Shaping a nanobody against a DUF4258 domain-containing protein

The target, a DUF4258 domain-containing protein from Thermaceae, has this sequence: MAGGEEPFDFSTSQIHAWEVERIRQAFRQGRYSIEKHAFRRMMERGIRPNEVRDVVMNGAAVSKDLPGNPRDRRPGINFERTLEDDRRVRVKVSWREGYFVVTTHEVSG

The starting nanobody has this sequence: DVQLVESGGGLVQPGGSLRLSCAASGRTFSNYVMGWFRQAPGKAREFVVAIIPNGDTFDAVSLEGRFTISRDNAKNTVYLQINSLRPEDTAVYYCASLRDSITFKFGQEPGYAYWGQGTLVTVSS

The predicted pose of the binder on its target:
Amino acid sequence: MAGGEEPFDFSTSQIHAWEVERIRQAFRQGRYSIEKHAFRRMMERGIRPNEVRDVVMNGAAVSKDLPGNPRDRRPGINFERTLEDDRRVRVKVSWREGYFVVTTHEVSG
Amino acid sequence: DVQLVESGGGLVQPGGSLRLSCAASGRTFSNYVMGWFRQAPGKAREFVVAIIPNGDTFDAVSLEGRFTISRDNAKNTVYLQINSLRPEDTAVYYCASLRDSITFKFGQEPGYAYWGQGTLVTVSS
């Protein structure tokens, strides 16, 4: 059940396997959202929705952004994958009002 | 005022194919995410596939490969091609238009603001 309980341990920057599995279970079931701003950039940069899912499901969890960075870093876990066409795609998954949310993405390559 | 009308449902044999249509009025749908859902008897309505404004698609993991969404912008119409039909595909199929929101829930019922009445597909020998 997509619930209101915070699924991240923000007491540490270490990424726990259970955090990743909760995210991936939700993504497997289609139980996530994409911020409007992130979606617009995805379309502008040619990142397909299925590629975002692939990065989360099959990429590496590379870092955790903790709360308390007032500049512009939303808390969450960053996933990264080099796609078949050599694009290196990074996707941040955050938690917002009971749902996992894709909030940012980066493309290099 | 947005209206969505599905058509093309009917009785088909296992292994067959069917194309469903969804005609939209009240808005130019090419600026919106459009999706298909289905509801089998006694089950919750579930996501099948969506098409986003740039033409890319997003599908349910479990149904990958048998369901193809497409659109005709001139007719303001979205299609669902269903191939290799199986008895478990028996359901009412619904066309829906995504809610304009700060977050988009492409694969989830609450993400959609406007719904058609549904068209019944029955797969039986």

Residues are numbered sequentially along each chain, with no antibody scheme. All structures and outcomes here are computed, not measured.

The target's site combines a nonpolar patch around Phe39, Met43 and Pro49 with a strand running from Ser33 to Glu35. Lys36, Arg96, Tyr99 and Val101 lie nearby. The binder's CDR2 covers the patch, while CDR3 pairs with the target's backbone at Ile34 and Lys36. Mutations are always in the binder, and the starting design is the first running best.

The thing to know about T103V, in CDR3, is that it leaves predicted binding about the same. Threonine rests against the target's Glu35, whereas the similarly shaped valine touches Ser33 and Tyr99. The hydroxyl seems dispensable, and threonine stays.

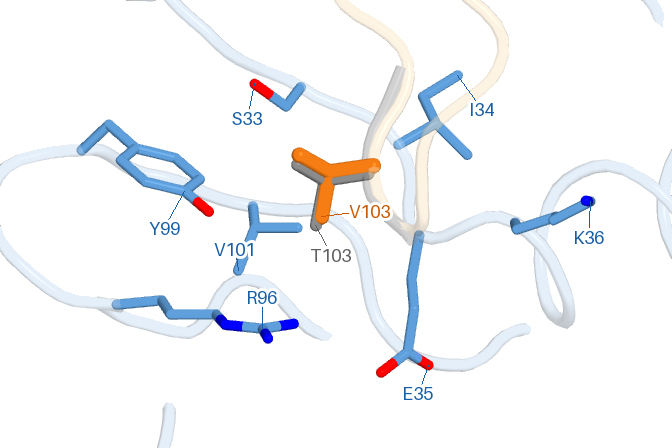
T103V near the target's Ser33, Glu35 and Tyr99, with the old side chain gray, the new one orange and target residues blue. These views use one predicted model apiece and draw its polar contacts as dashes; some don't hold up in repeat predictions, and the text doesn't count them.

According to the prediction, the CDR2 variant P53S binds much like the running best. Serine gives up proline's contacts with the target's Phe39 and Met43. The binder's Tyr32 and Asn54 pick these up, which may compensate. Proline is kept.

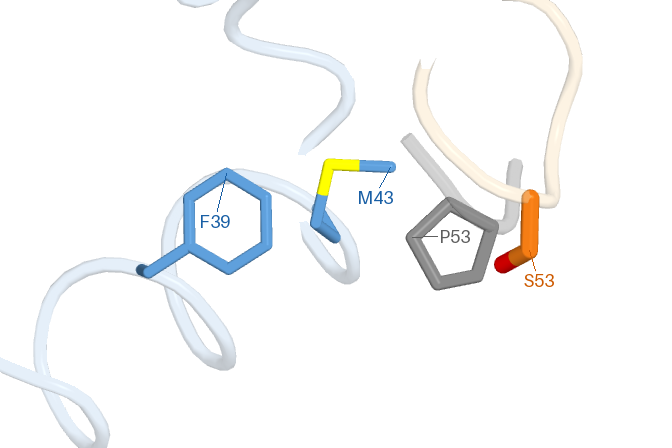
P53S with the target's Phe39 and Met43.

For I102W, in CDR3, the predicted outcome is essentially unchanged affinity. Tryptophan preserves the backbone hydrogen bond to the target's Lys36 and the contact with Arg96, and also reaches Glu97 and Val101. Extra contact need not mean extra benefit, and isoleucine remains.

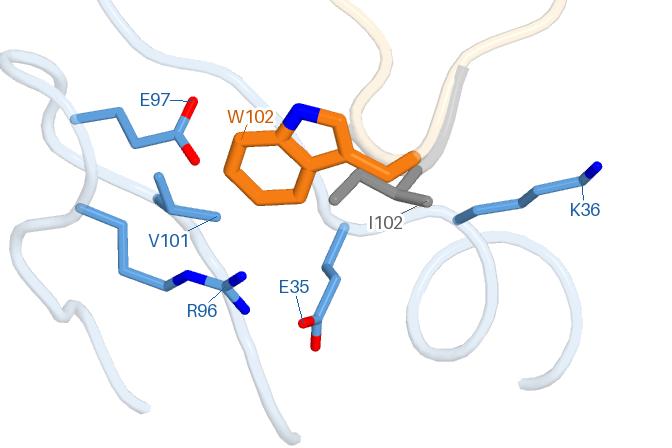
I102W with the target's Lys36, Arg96, Glu97 and Val101.

The thing to know about D100H, also in CDR3, is that it greatly weakens the predicted interaction. Aspartate forms a salt bridge with the target's Lys36, while the histidine variant cannot be placed reliably. A mostly neutral ring is presumably a poor substitute for the negative charge, so Asp100 stays.

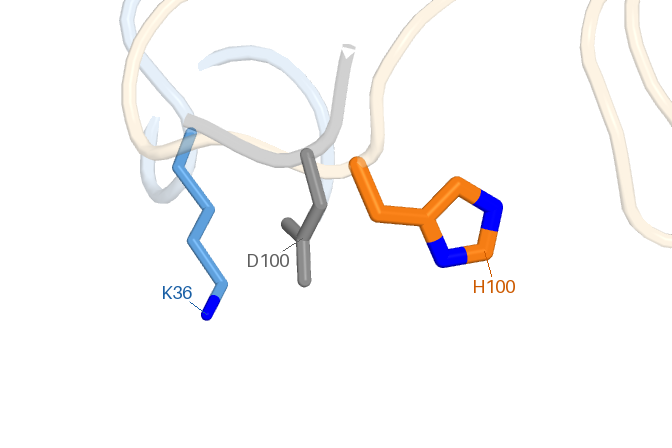
D100H with the target's Lys36.

The CDR3 variant F106A is predicted to bind far worse than the running best. Phenylalanine lies against the target's Ile34 and Phe39, and with alanine no dependable complex emerges. A methyl group is probably too small to cover this nonpolar surface. The mutation is dropped.

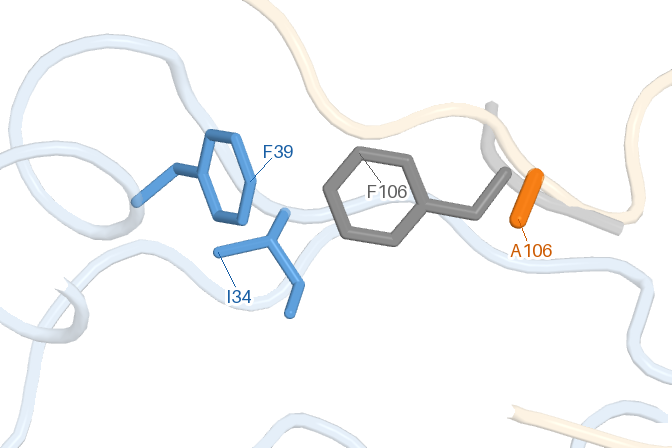
F106A with the target's Ile34 and Phe39.

For F58W in CDR2 together with T103D, the predicted outcome is a gain of affinity. Phe58 touches the target's Tyr32, Pro49 and Arg53, of which tryptophan keeps only Pro49 in this model. Asp103 sits near the like charge of the target's Glu35, but forms a salt bridge with Arg96, hydrogen-bonds to Tyr99 and touches Val101. This design alone cannot divide the credit. Both mutations enter the running best.

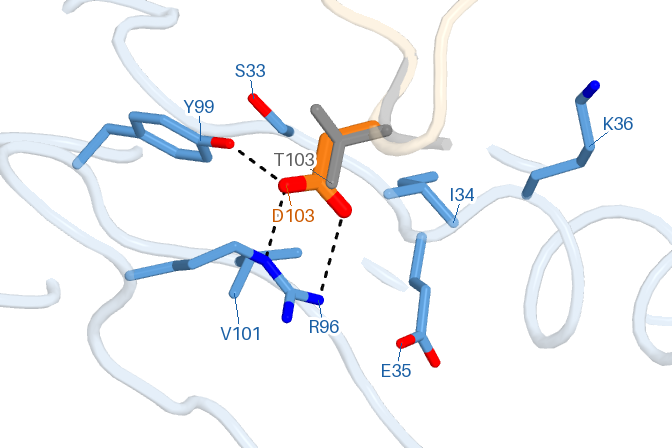
T103D with the target's Glu35, Arg96, Tyr99 and Val101.

The thing to know about P53D combined with the CDR3 mutation F104L is that the pair sharply weakens modelled binding. Pro53 had touched the target's Met43, while Phe104 lay against Lys36 and Phe39 and made a backbone hydrogen bond with Ile34. The variant has no trustworthy placement. Either a charge beside the nonpolar patch or the missing ring could be responsible, and neither mutation is kept.

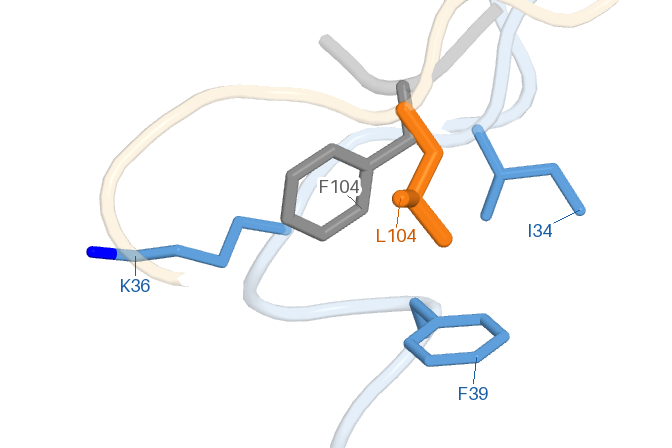
F104L with the target's Ile34, Lys36 and Phe39.

According to the prediction, F106Y binds far worse than the running best. Phenylalanine's contacts with the target's Ile34 and Phe39 give way to an uncertain complex. The added hydroxyl may be too polar or too bulky for this spot, so the design is set aside.

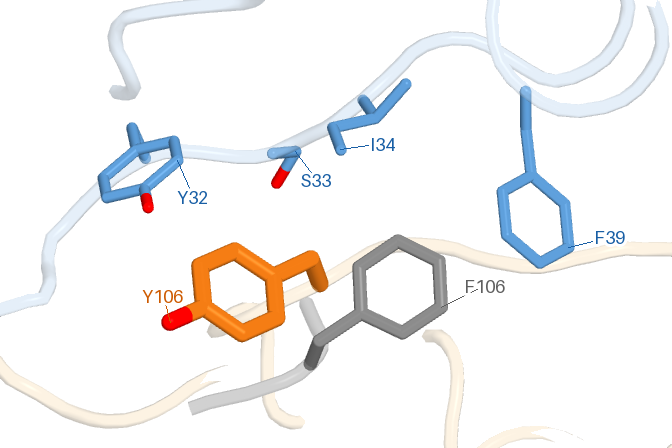
F106Y with the target's Tyr32, Ile34 and Phe39.

For F104L alone, the predicted outcome is a large loss of affinity. Again the binder has no reliable position. Leucine is nonpolar but probably cannot reproduce a flat ring's fit against the target's Lys36 and Phe39. This mutation suffices to explain the earlier pair's result, leaving P53D unjudged. It is not adopted.

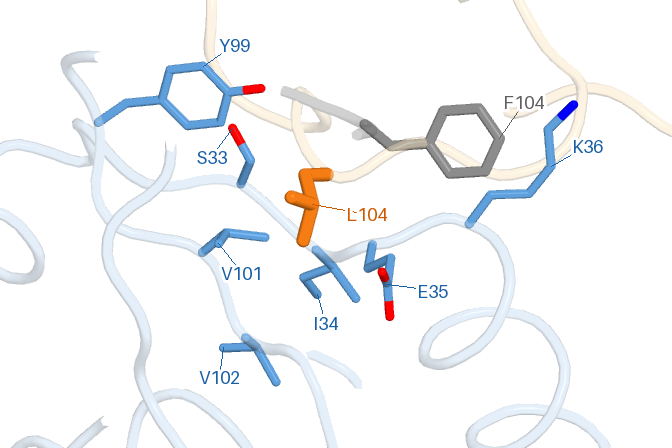
F104L, laid onto the earlier design's pose, with the target's Ile34, Glu35 and Lys36.

The thing to know about F104Y is that it strengthens the predicted interaction. Tyrosine keeps the ring against the target's Lys36 and Phe39, along with the backbone bond to Ile34. These unchanged contacts do not explain the gain. Tyr104 joins the running best.

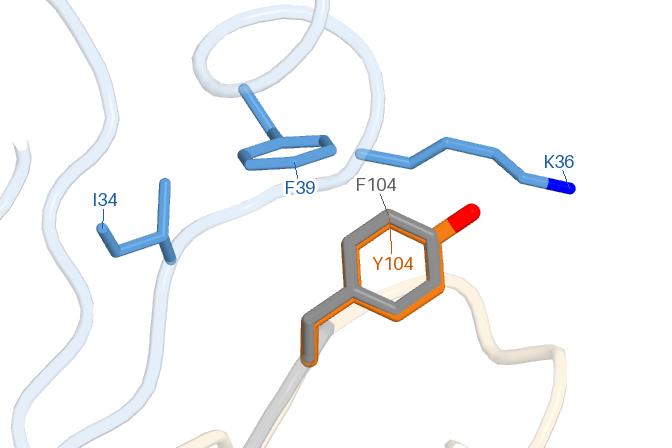
F104Y with the target's Ile34, Lys36 and Phe39.

The CDR3 variant K105N is expected to bind much worse than the running best. Lysine lies against the target's Tyr99, whereas asparagine only grazes Gly30, Tyr32 and Ser33. The binder's Asp103 picks up contact with Tyr99, apparently without compensating. Lysine's long chain probably suits that ring better, and it stays.

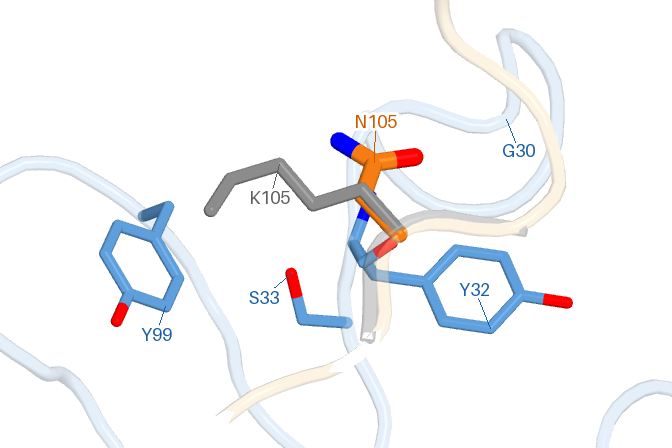
K105N with the target's Gly30, Tyr32, Ser33 and Tyr99.

For F106I, the predicted outcome is higher affinity. Isoleucine keeps contact with the target's Phe39 but lets go of Ile34. Elsewhere, the binder's Pro53, Asn54 and Asp103 gain contacts with Phe39, Met43 and Val101 respectively, while its Asp59 loses a salt bridge and a backbone hydrogen bond to Arg53. A compact nonpolar side chain may let the loops settle better, with alanine too small and tyrosine too large or polar. Ile106 is carried forward.

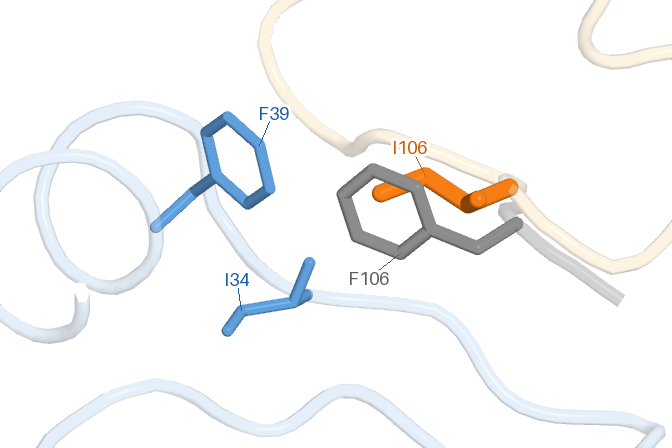
F106I with the target's Ile34 and Phe39.

The thing to know about S101D, in CDR3, is that it greatly weakens predicted binding. Both serine and aspartate only brush the target's Lys36. However, the binder's Asp100 trades its salt bridge to that lysine for a backbone hydrogen bond, and Ile102 loses its own backbone bond there. Adjacent negative charges may distort the loop, so serine remains.

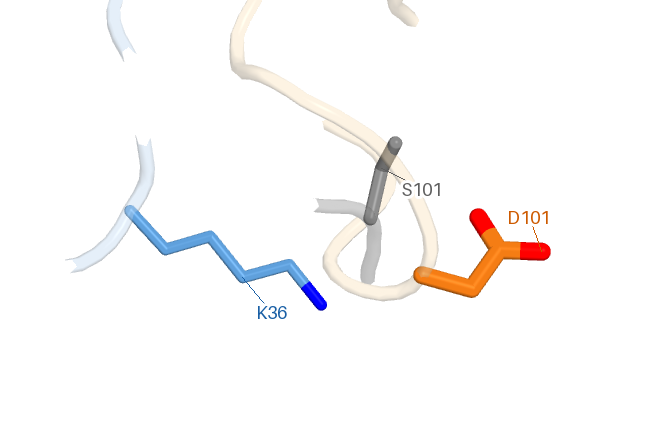
S101D with the target's Lys36.

According to the prediction, Y104A binds far worse than the running best. Alanine removes the ring that lies against the target's Lys36 and Phe39, and no convincing complex forms. As with leucine, this suggests a need for an aromatic side chain. Tyrosine is kept.

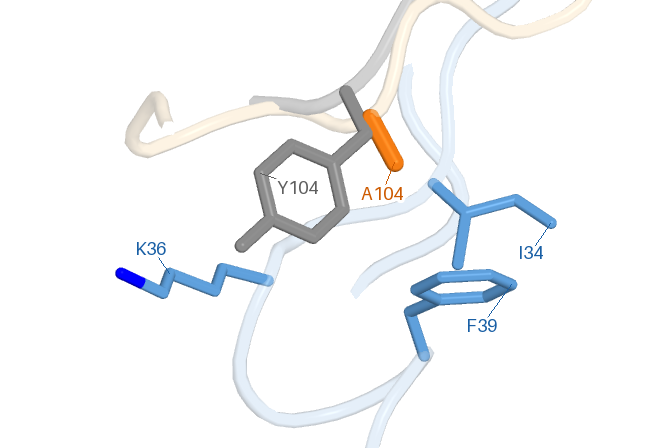
Y104A with the target's Ile34, Lys36 and Phe39.

For the reversion D103T, the predicted outcome is a loss of affinity. Threonine returns to the target's Glu35, giving up the Arg96 salt bridge and the Val101 contact. This isolates a benefit from Asp103, probably through its charge, since neutral valine performed like threonine. Aspartate stays.

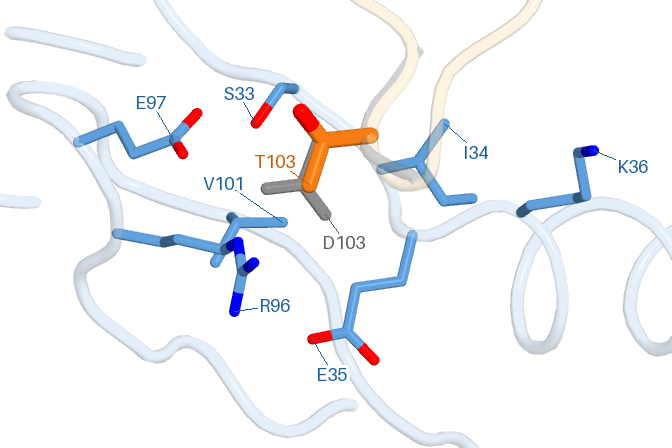
D103T with the target's Glu35, Arg96 and Val101.

The thing to know about D56Q, in CDR2, is that it strongly weakens the modelled interaction. Glutamine keeps aspartate's contact with the target's Pro49 and adds Arg48, while the binder's Gln108 loses contact with Arg31. These shifts hardly explain so large a drop, though removing a negative charge near Arg48 may matter. Asp56 is retained.

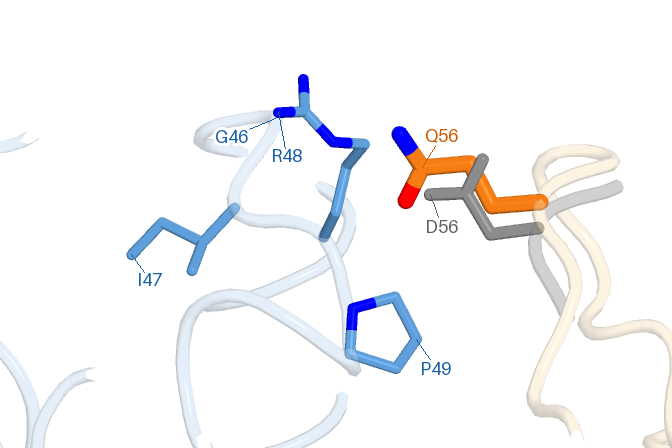
D56Q with the target's Arg48 and Pro49.

The best design overall carries F58W, T103D, F104Y and F106I. It has a confidently modelled interface and is predicted to bind far better than the start.

Its sequence is: DVQLVESGGGLVQPGGSLRLSCAASGRTFSNYVMGWFRQAPGKAREFVVAIIPNGDTWDAVSLEGRFTISRDNAKNTVYLQINSLRPEDTAVYYCASLRDSIDYKIGQEPGYAYWGQGTLVTVSS

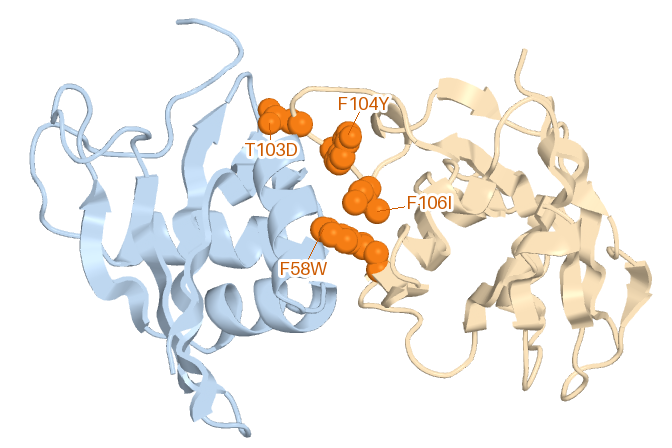
The final complex, with the target pale blue, the binder pale orange and side chains that differ from the start as orange spheres.

The predictions favor a binder that covers the target's Phe39 with nonpolar side chains and pairs its CDR3 backbone with Ile34 and Lys36. In the binder, they favor an aromatic ring at 104, preferably tyrosine, and a medium-sized nonpolar side chain at 106, preferably isoleucine. Aspartates at 100 and 103 meet the target's Lys36 and Arg96, Lys105 lies on its Tyr99, and Asp56 is worth preserving beside its Pro49. Binder positions 53 and 102 tolerate serine and tryptophan respectively, while Trp58 is never tested alone. The predictions argue against leucine or alanine at 104, alanine or tyrosine at 106, shortening Lys105 to asparagine, removing the charge at 56, 100 or 103, and adding another aspartate at 101.